The target is a thioesterase from an Acidobacteriota bacterium, possibly one domain of a larger protein. Its binding site consists of a strand with backbone groups available for hydrogen bonding, together with a nearby helix and loops.

Target sequence: MGVVYHTNFLVYFEIGRTDYFRQFGWTYRQMESDDVFMPVIECHCHYYVPARYDDELDVVTRLEMTSRLKLKFSYEVFRKGDEKLIAEGYTIHVSINSTGKPCKIPAVYLEALKQGTSE

Starting minibinder, 75 residues: GRLEIFVDAPDPDVTLRFESADRIVATVEADGARFEYVFDARTGRQLAPRRLSGSGPPPALRLAFDRDFFYYPPQ

Predicted complex (target, then binder):
């Protein structure tokens, strides 16, 4: 009984978000030094096909929505060998400060993120 | 933080959200049926799943997550 529907896809979602921010010259470490943390308030994952241990996967990440407090990213996970869509989903994040309270996303981050989505 | 989801079903659809400060709700759709799972966000203790629609038994659902993965709304 070796079939596993265990989701390492949330790890791939995180990789996708990290790469998305790096396009603008930012990392999670820099955002945290600015007292900005982006925990998840909701996530969704749909599993189409189980991935095998040695499958190589690509993640396509899109920023779907921004506001002063929230970001929504969507993800598609593809198997490299045959380009098959094996999973998809989204995450919704809220901006908080180091005390755990919601705080507005700094305008400089929002403007850069909007440029990525609108262009 | 990290979140790992295990669902014992062939192609499930899983949504997780906070419903309250200490409560995570998972909605799973599989094989034409929908189920609701409730977890204590502090301990991870799972209540018995509830059928929302369809037939058949609820698939096994296990979650593992770092405490800082989710936003815990105020009481």
């Amino acid at each position: 009984m070796g079939v596993v529907y265990h989701t390492n896809f949330l790890v791939y979602f995180e990789i996708g978000r990290t790469d998305y921010f790096r396009q603008f010259g930012w990392t999670y470490r820099q955002m945290e030094s600015d007292d900005v943390f982006m925990p998840v308030i909701e996530c969704h994952c749909h599993y189409y096909v189980p991935a095998r241990y040695d499958d190589e996967l690509d993640v396509v990440t899109r920023l779907e929505m921004t506001s002063r407090l929230k970001l929504k990213f969507s993800y598609e996970v593809f198997r490299k060998g045959d380009e098959k869509l094996i999973a998809e989903g989204y995450t919704i994040h809220v901006s908080i400060n180091s005390t755990g309270k919601p705080c507005k996303i700094p305008a400089v981050y929002l403007e850069a993120l909007k440029q990525g989505t609108s262009e | 933080g990290r979140l790992e989801i295990f669902v014992d079903a062939p192609d499930p659809d899983v949504t997780l959200r906070f419903e309250s400060a200490d409560r995570i709700v998972a909605t799973v759709e599989a094989d034409g049926a929908r189920f609701e799972y409730v977890f204590d966000a502090r301990t991870g203790r799972q209540l018995a799943p509830r059928r929302l629609s369809g037939s058949g038994p609820p698939p096994a659902l296990r979650l593992a997550f770092d405490r800082d993965f989710f936003y815990y709304p105020p009481q």

At the start, binder residues P12, V14 and L16, in and just before the second strand, form backbone hydrogen bonds with target Y47, C45 and C43. The binder's first strand rests L3 and I5 against target L10, and its loop residues F69 to Y71 gather around target V40.

All structures and outcomes here are computed rather than measured, with each effect drawn from a comparison of predicted interfaces. Each trial makes replacements in the baseline, the best binder so far, and is judged against it.

Trial 1. What does R2S/E29D/Y71P/P74A do?

Prediction: The ranking stays about the same, and the baseline is kept. Binder Y71 lies against target P39, I41, V94, I96 and P102 and bonds to the V40 backbone, while proline keeps none of this. The other new residues make no lasting contact. Binder V7 and A9 gain backbone bonds to target Y5 and V3, which may offset the loss.

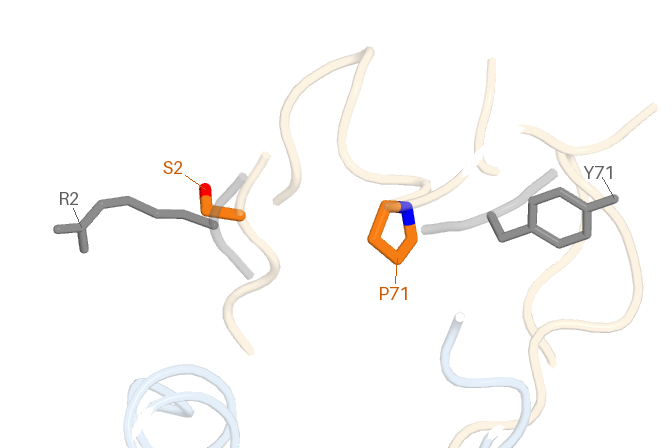
Y71P and R2S, with the old binder laid onto the new pose; old side chains are gray, new ones orange and target residues blue, though none is near enough to appear here. Here and below, any dashes link polar atoms that lie close in one sampled model; the text follows the consensus of the predictions, so the two can differ.

Trial 2. How does F70L, in the same binder loop, fare?

Prediction: Predicted affinity is essentially unchanged, so the baseline stays. Leucine gives up the phenylalanine's contact with target V40, and its loop neighbors lose their backbone bonds there. New backbone bonds, from binder F18 to target I41 and binder V7 to target Y5, may compensate.

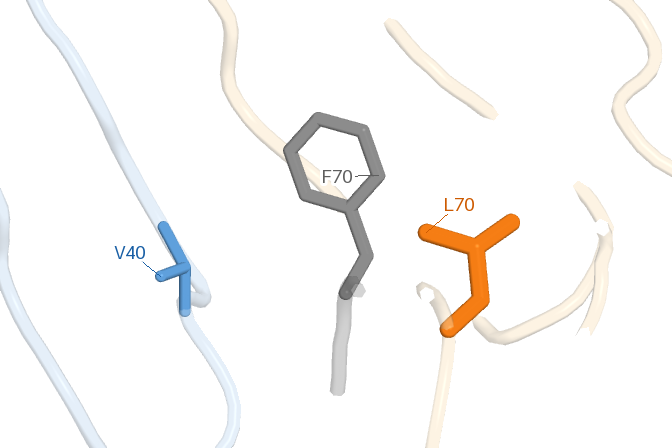
F70L beside target V40.

Trial 3. What follows from I5V/V14I, in the first and second strands?

Prediction: The calculation has no clear preference, and neither replacement is kept. Binder position 5 trades its contact with target L10 for a backbone bond to target T7. Binder I14 retains the bond to target C45 and, being one carbon larger, reaches target Y47. Hydrophobic contact lost in one place may be recovered in the other.

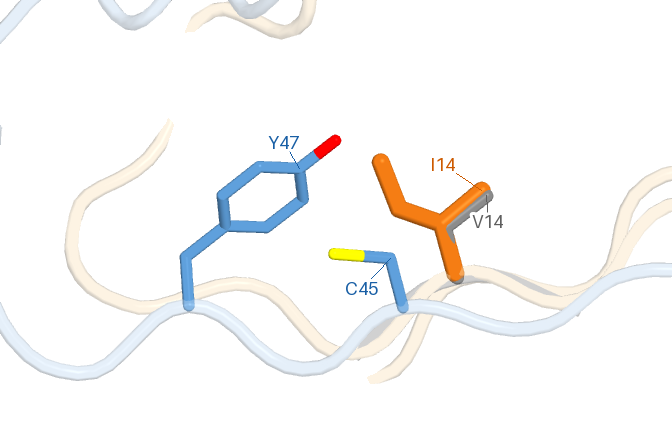
V14I with target C45 and Y47.

Trial 4. What is the effect of A64E, in the seventh strand?

Prediction: It is predicted to improve binding and joins the baseline. Neither alanine nor glutamate stays in touch with the target. Binder F18 gains a backbone bond to target I41, extending the strand pairing, but the contacts do not show how the replacement would cause this.

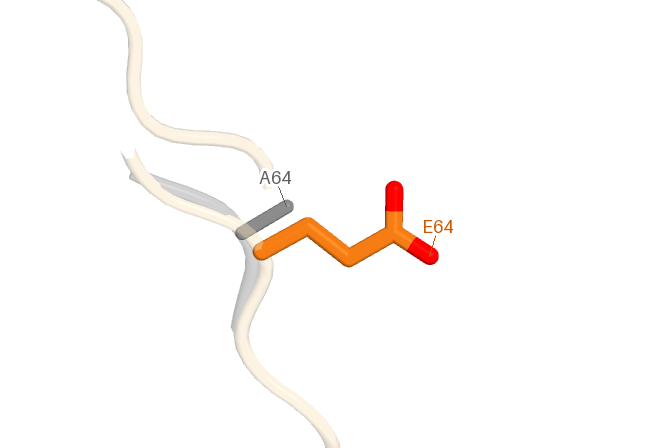
A64E, with no target residue close enough to draw.

Trial 5. How does the design respond to A9M/V14K?

Prediction: It ranks far worse and is dropped. In the baseline, binder loop residue A9 grazes target V3, and binder V14 pairs with target C45. The variant cannot be placed reliably on the target. Lysine's charge may be unwelcome in the largely nonpolar surroundings of position 14, though methionine could also contribute.

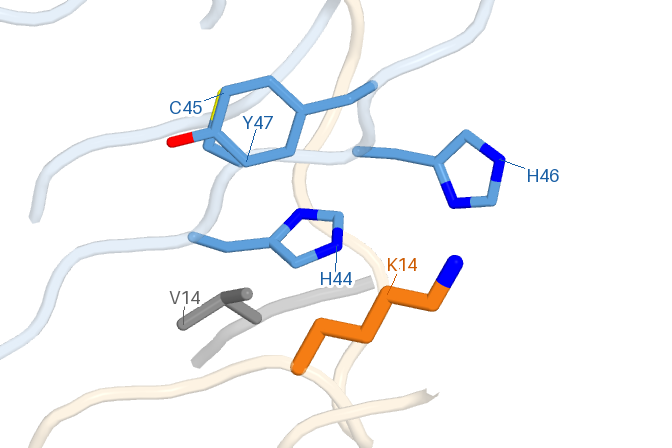
V14K laid onto the earlier pose, with target H44, C45, H46 and Y47.

Trial 6. What happens with L16R, in the second strand?

Prediction: Predicted affinity falls sharply, so leucine stays. Binder L16 both bonds to the backbone of target C43 and nestles against that residue. With arginine, no dependable binding arrangement emerges. A long, charged side chain probably suits this spot poorly, since burying a charge strips it of water.

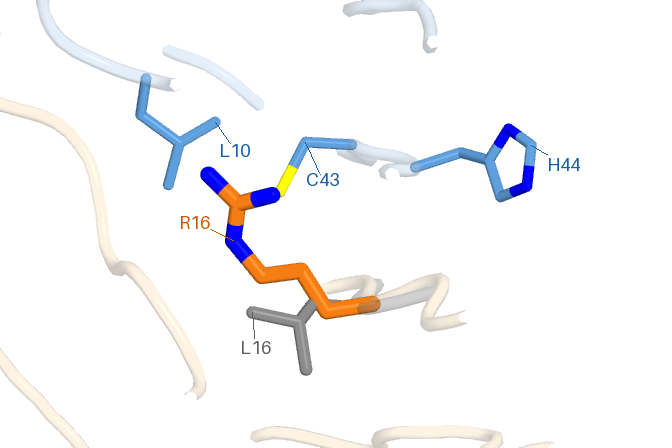
L16R laid onto the earlier pose, with target L10, C43 and H44.

Trial 7. Where does D13H, at the start of that strand, rank?

Prediction: It ranks worse, and aspartate is retained. Binder D13 hydrogen bonds to target H44 and H46. Histidine touches both but bonds only to H46, and the backbone bond between binder F18 and target I41 disappears. A compact carboxylate seems better suited to bridging the two target histidines.

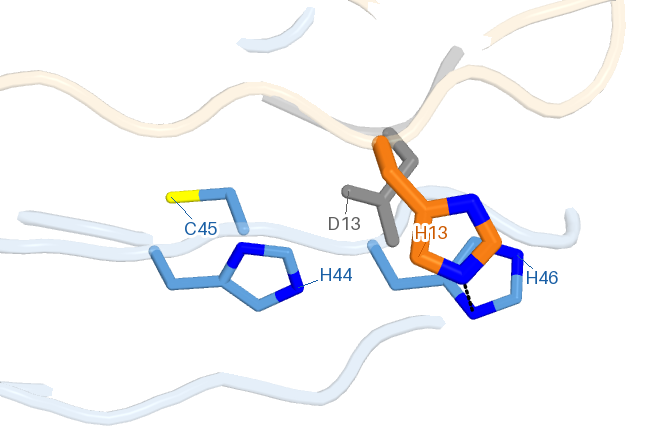
D13H with target H44, C45 and H46.

Trial 8. What comes of F6Q/D11P, in the first strand and the loop after it?

Prediction: The pair is disfavored by the calculation and set aside. Binder position 6 moves from target Y5 to V4, while proline at 11 adds target Y5 and Y47 to the existing Y48 contact. The binder shifts, gaining backbone bonds to target V3 and Y5 but lifting its own L3 and I5 off target L10. That lost hydrophobic cover may outweigh the gains.

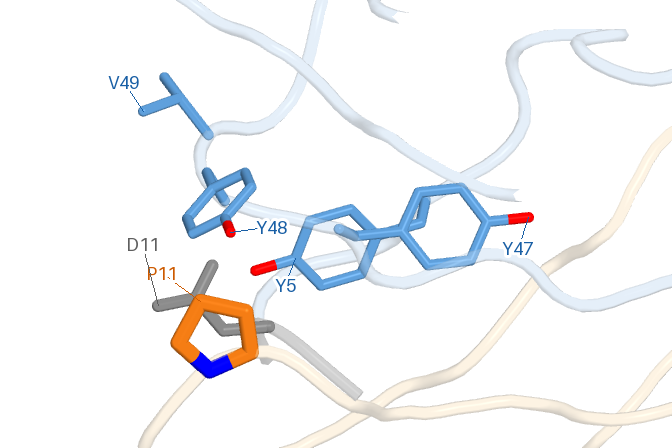
D11P with target Y5, Y47, Y48 and V49.

Trial 9. What does V7D do in the first strand?

Prediction: It is predicted to impair binding severely, and the baseline stands. Binder V7 only brushes target V3, V4 and Y5, yet the variant has no trustworthy placement. Such light contacts do not explain so large an effect. Aspartate may destabilize the binder's strand or be costly to bury.

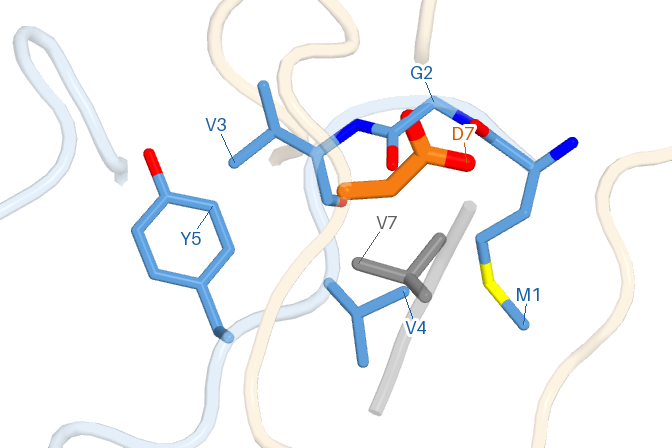
V7D laid onto the earlier pose, with target residues M1 through Y5.

Trial 10. How does V14Y, in the second strand, compare?

Prediction: Predicted affinity rises, and V14Y enters the baseline. Tyrosine keeps the backbone bond to target C45 and adds side-chain contact with target L10, C45 and Y47. Its broad ring plausibly fills space between the target's helix and strand that valine leaves open. The gain comes despite lost packing of binder D13 against target H44 and binder F69 against target V40.

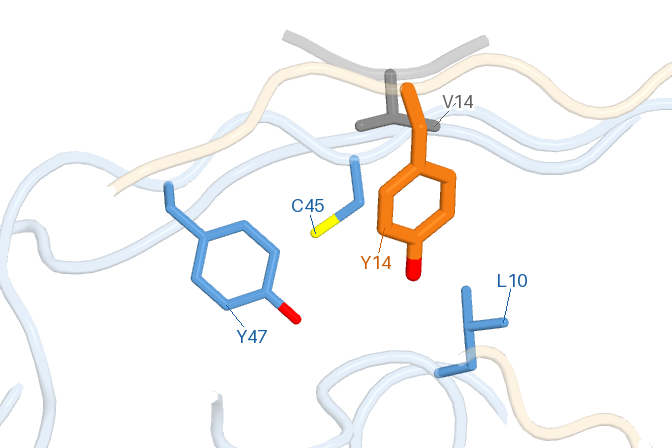
V14Y with target L10, C45 and Y47.

Trial 11. What is the result of Y14H/F69N?

Prediction: The calculation strongly disfavors it, so neither replacement is kept. Binder Y14 sits against target L10, C45 and Y47, whereas binder loop residue F69 has no persistent contact in this baseline. The variant's position on the target is uncertain. The smaller, more polar histidine may fill tyrosine's place poorly, but its effect cannot be separated from that of F69N.

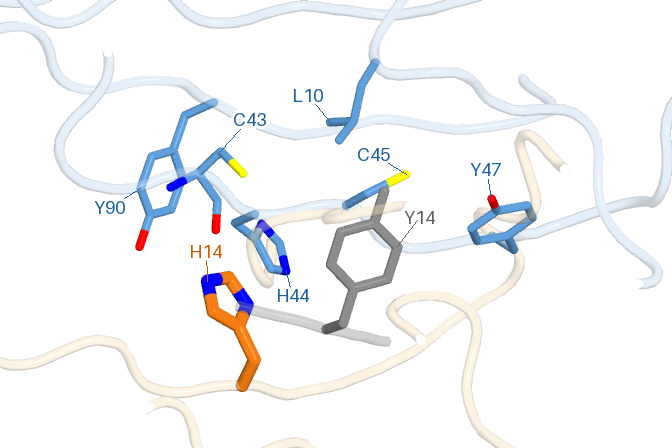
Y14H laid onto the earlier pose, with target residues including L10, C45, Y47 and Y90.

Trial 12. What about the two loop replacements D11N/F70I?

Prediction: The pair ranks better and is carried forward. Binder D11 touches target Y47 in this baseline. Asparagine keeps that contact, reaches target P50 and hydrogen bonds to the target Y48 backbone, perhaps because its amide can donate a bond where aspartate cannot. Binder position 70 skims target V40 before, and P39 and V40 after. Neither replacement can take the credit alone.

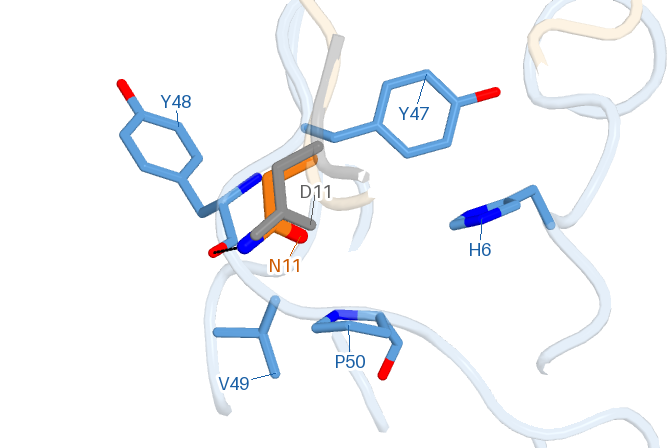
D11N with target H6, Y47, Y48, V49 and P50.

Trial 13. How does T27L/R45A/A48S/Y72F fare?

Prediction: The set is favored by the calculation, and all four join the baseline. Binder positions 27 and 45 lie in strands, and 48 and 72 in loops. None engages the target consistently before or after, so the contacts leave the gain unexplained.

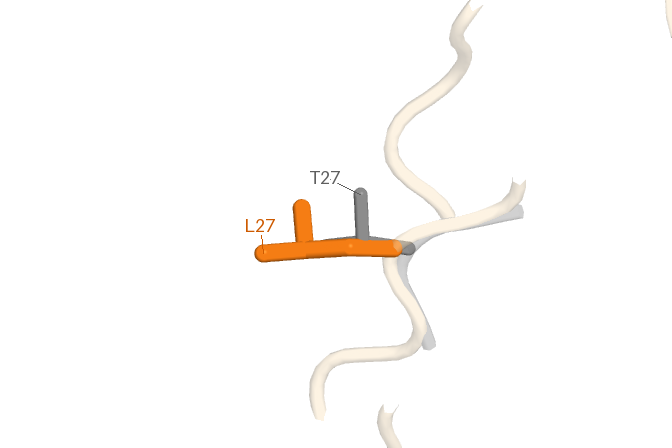
T27L, with no target residue near enough to show.

Trial 14. What follows from N11P/D31R/S48A/I70F, all in loops?

Prediction: Predicted affinity drops steeply, and the baseline holds. Binder position 11 keeps target Y47 but exchanges target P50 for H6, while binder F70 settles against target V40. Binder positions 31 and 48 remain off the interface. Binder P12 loses its packing with target Y47, as does binder E4 with target N8. Consecutive prolines may constrain the loop leading into the second strand, though no single cause is isolated.

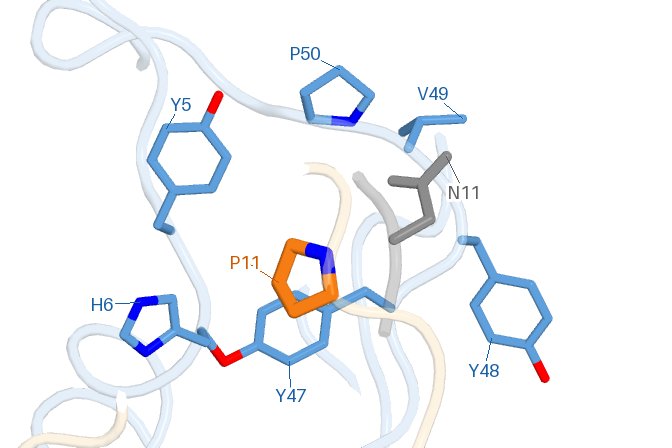
N11P with target Y5, H6 and Y47 through P50.

Trial 15. What does P12M/D13F do at the entrance to the second strand?

Prediction: The variant ranks far worse and is discarded. Binder P12 leans on target Y47 and bonds to its backbone, and binder D13 bonds to target H44 and H46. No convincing complex is found once both are replaced. Methionine lacks proline's rigidity and phenylalanine lacks a hydrogen-bonding side chain, and either loss could matter.

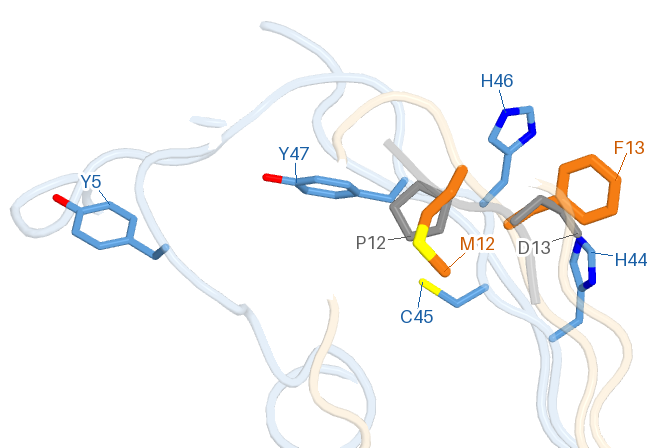
D13F and P12M with target Y5 and H44 through Y47.

Trial 16. Where does Y14V/F39Y/P57A/I70F rank?

Prediction: It ranks worse and is not adopted. Binder V14 keeps the backbone bond to target C45 but loses the ring's contacts with target L10, C45 and Y47. Binder F70 meets target V40 more fully than isoleucine does, and binder positions 39 and 57 have no regular target partner. New backbone bonds form to target V3 and Y5. Trial 10 suggests that removing the tyrosine accounts for at least part of the decline.

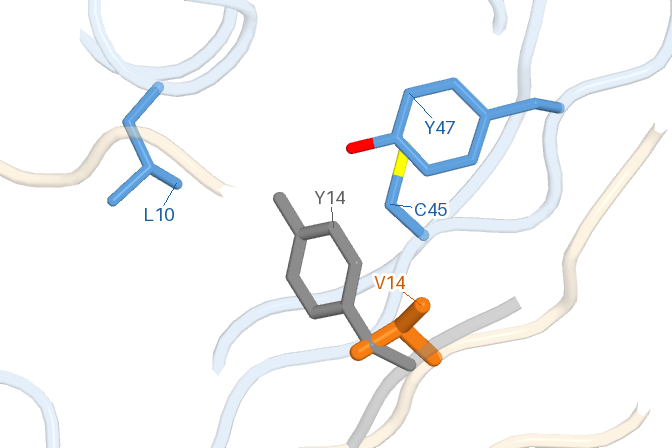
Y14V with target L10, C45 and Y47.

Trial 17. What is the effect of Y14V/A60V/I70F/Y71R?

Prediction: It is predicted to impair binding, so the baseline remains. The binder shifts, and its position 71 leaves the hydrophobic patch around target I41 and V94, with arginine instead touching target Y28 and forming a salt bridge with target E32. Binder F70 gains a backbone bond to target V40 as binder F69 loses one. Binder V14 keeps the bond to target C45 and contact with Y47 but misses L10, and binder loop position 60 stays clear of the interface. The salt bridge apparently does not make up for the combined losses.

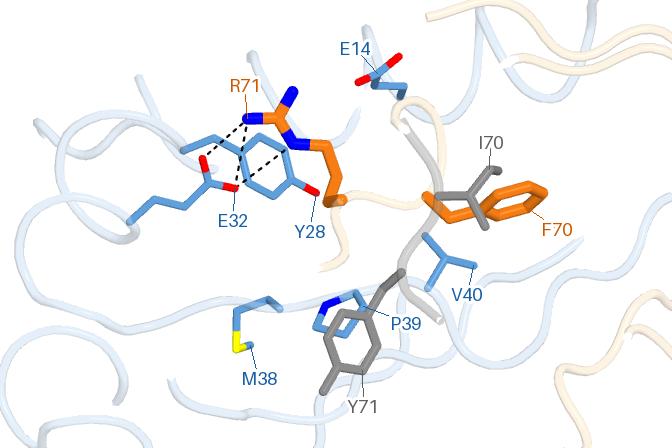
Y71R and I70F, with the old binder laid onto the new pose, near target residues including Y28, E32, P39 and V40.

The best design overall is that of trial 13, which carries D11N/V14Y/T27L/R45A/A48S/A64E/F70I/Y72F. It ranks far better than the start, and its interface is predicted with confidence.

Final sequence: GRLEIFVDAPNPDYTLRFESADRIVALVEADGARFEYVFDARTGAQLSPRRLSGSGPPPALRLEFDRDFIYFPPQ

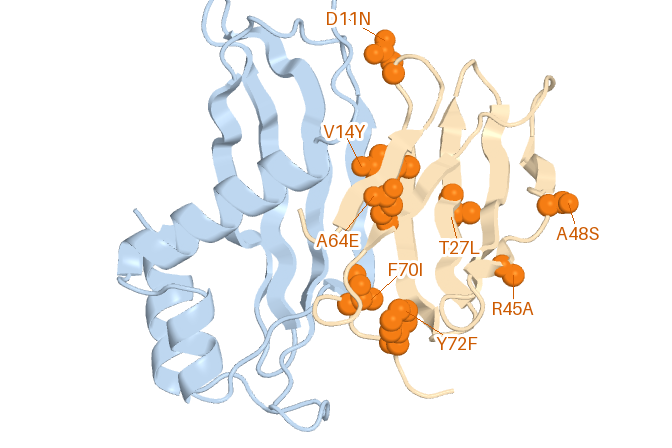
The whole final complex, with the target pale blue, the binder pale orange and side chains that differ from the start as orange spheres.

The predictions favor a binder that pairs its backbone with the target's strand, through binder positions 12, 14, 16 and 18 opposite target Y47, C45, C43 and I41. Along this stretch, single replacements support aspartate at 13 to bridge the target's histidines, tyrosine at 14 to reach target L10 and Y47, and a hydrophobic leucine at 16. Asparagine at binder position 11, proline at 12 and isoleucine at 70 also appear suitable, though the evidence comes from combined replacements.

On the flanks, the favored design covers target L10 with binder L3 and I5, and fills the patch around target I41 and V94 with binder Y71, although one variant loses that tyrosine at no net cost. The predictions argue against aspartate at binder position 7, histidine at 13 and arginine at 16. Less certainly, they also disfavor proline at 11, phenylalanine at 13, and lysine or histidine at 14.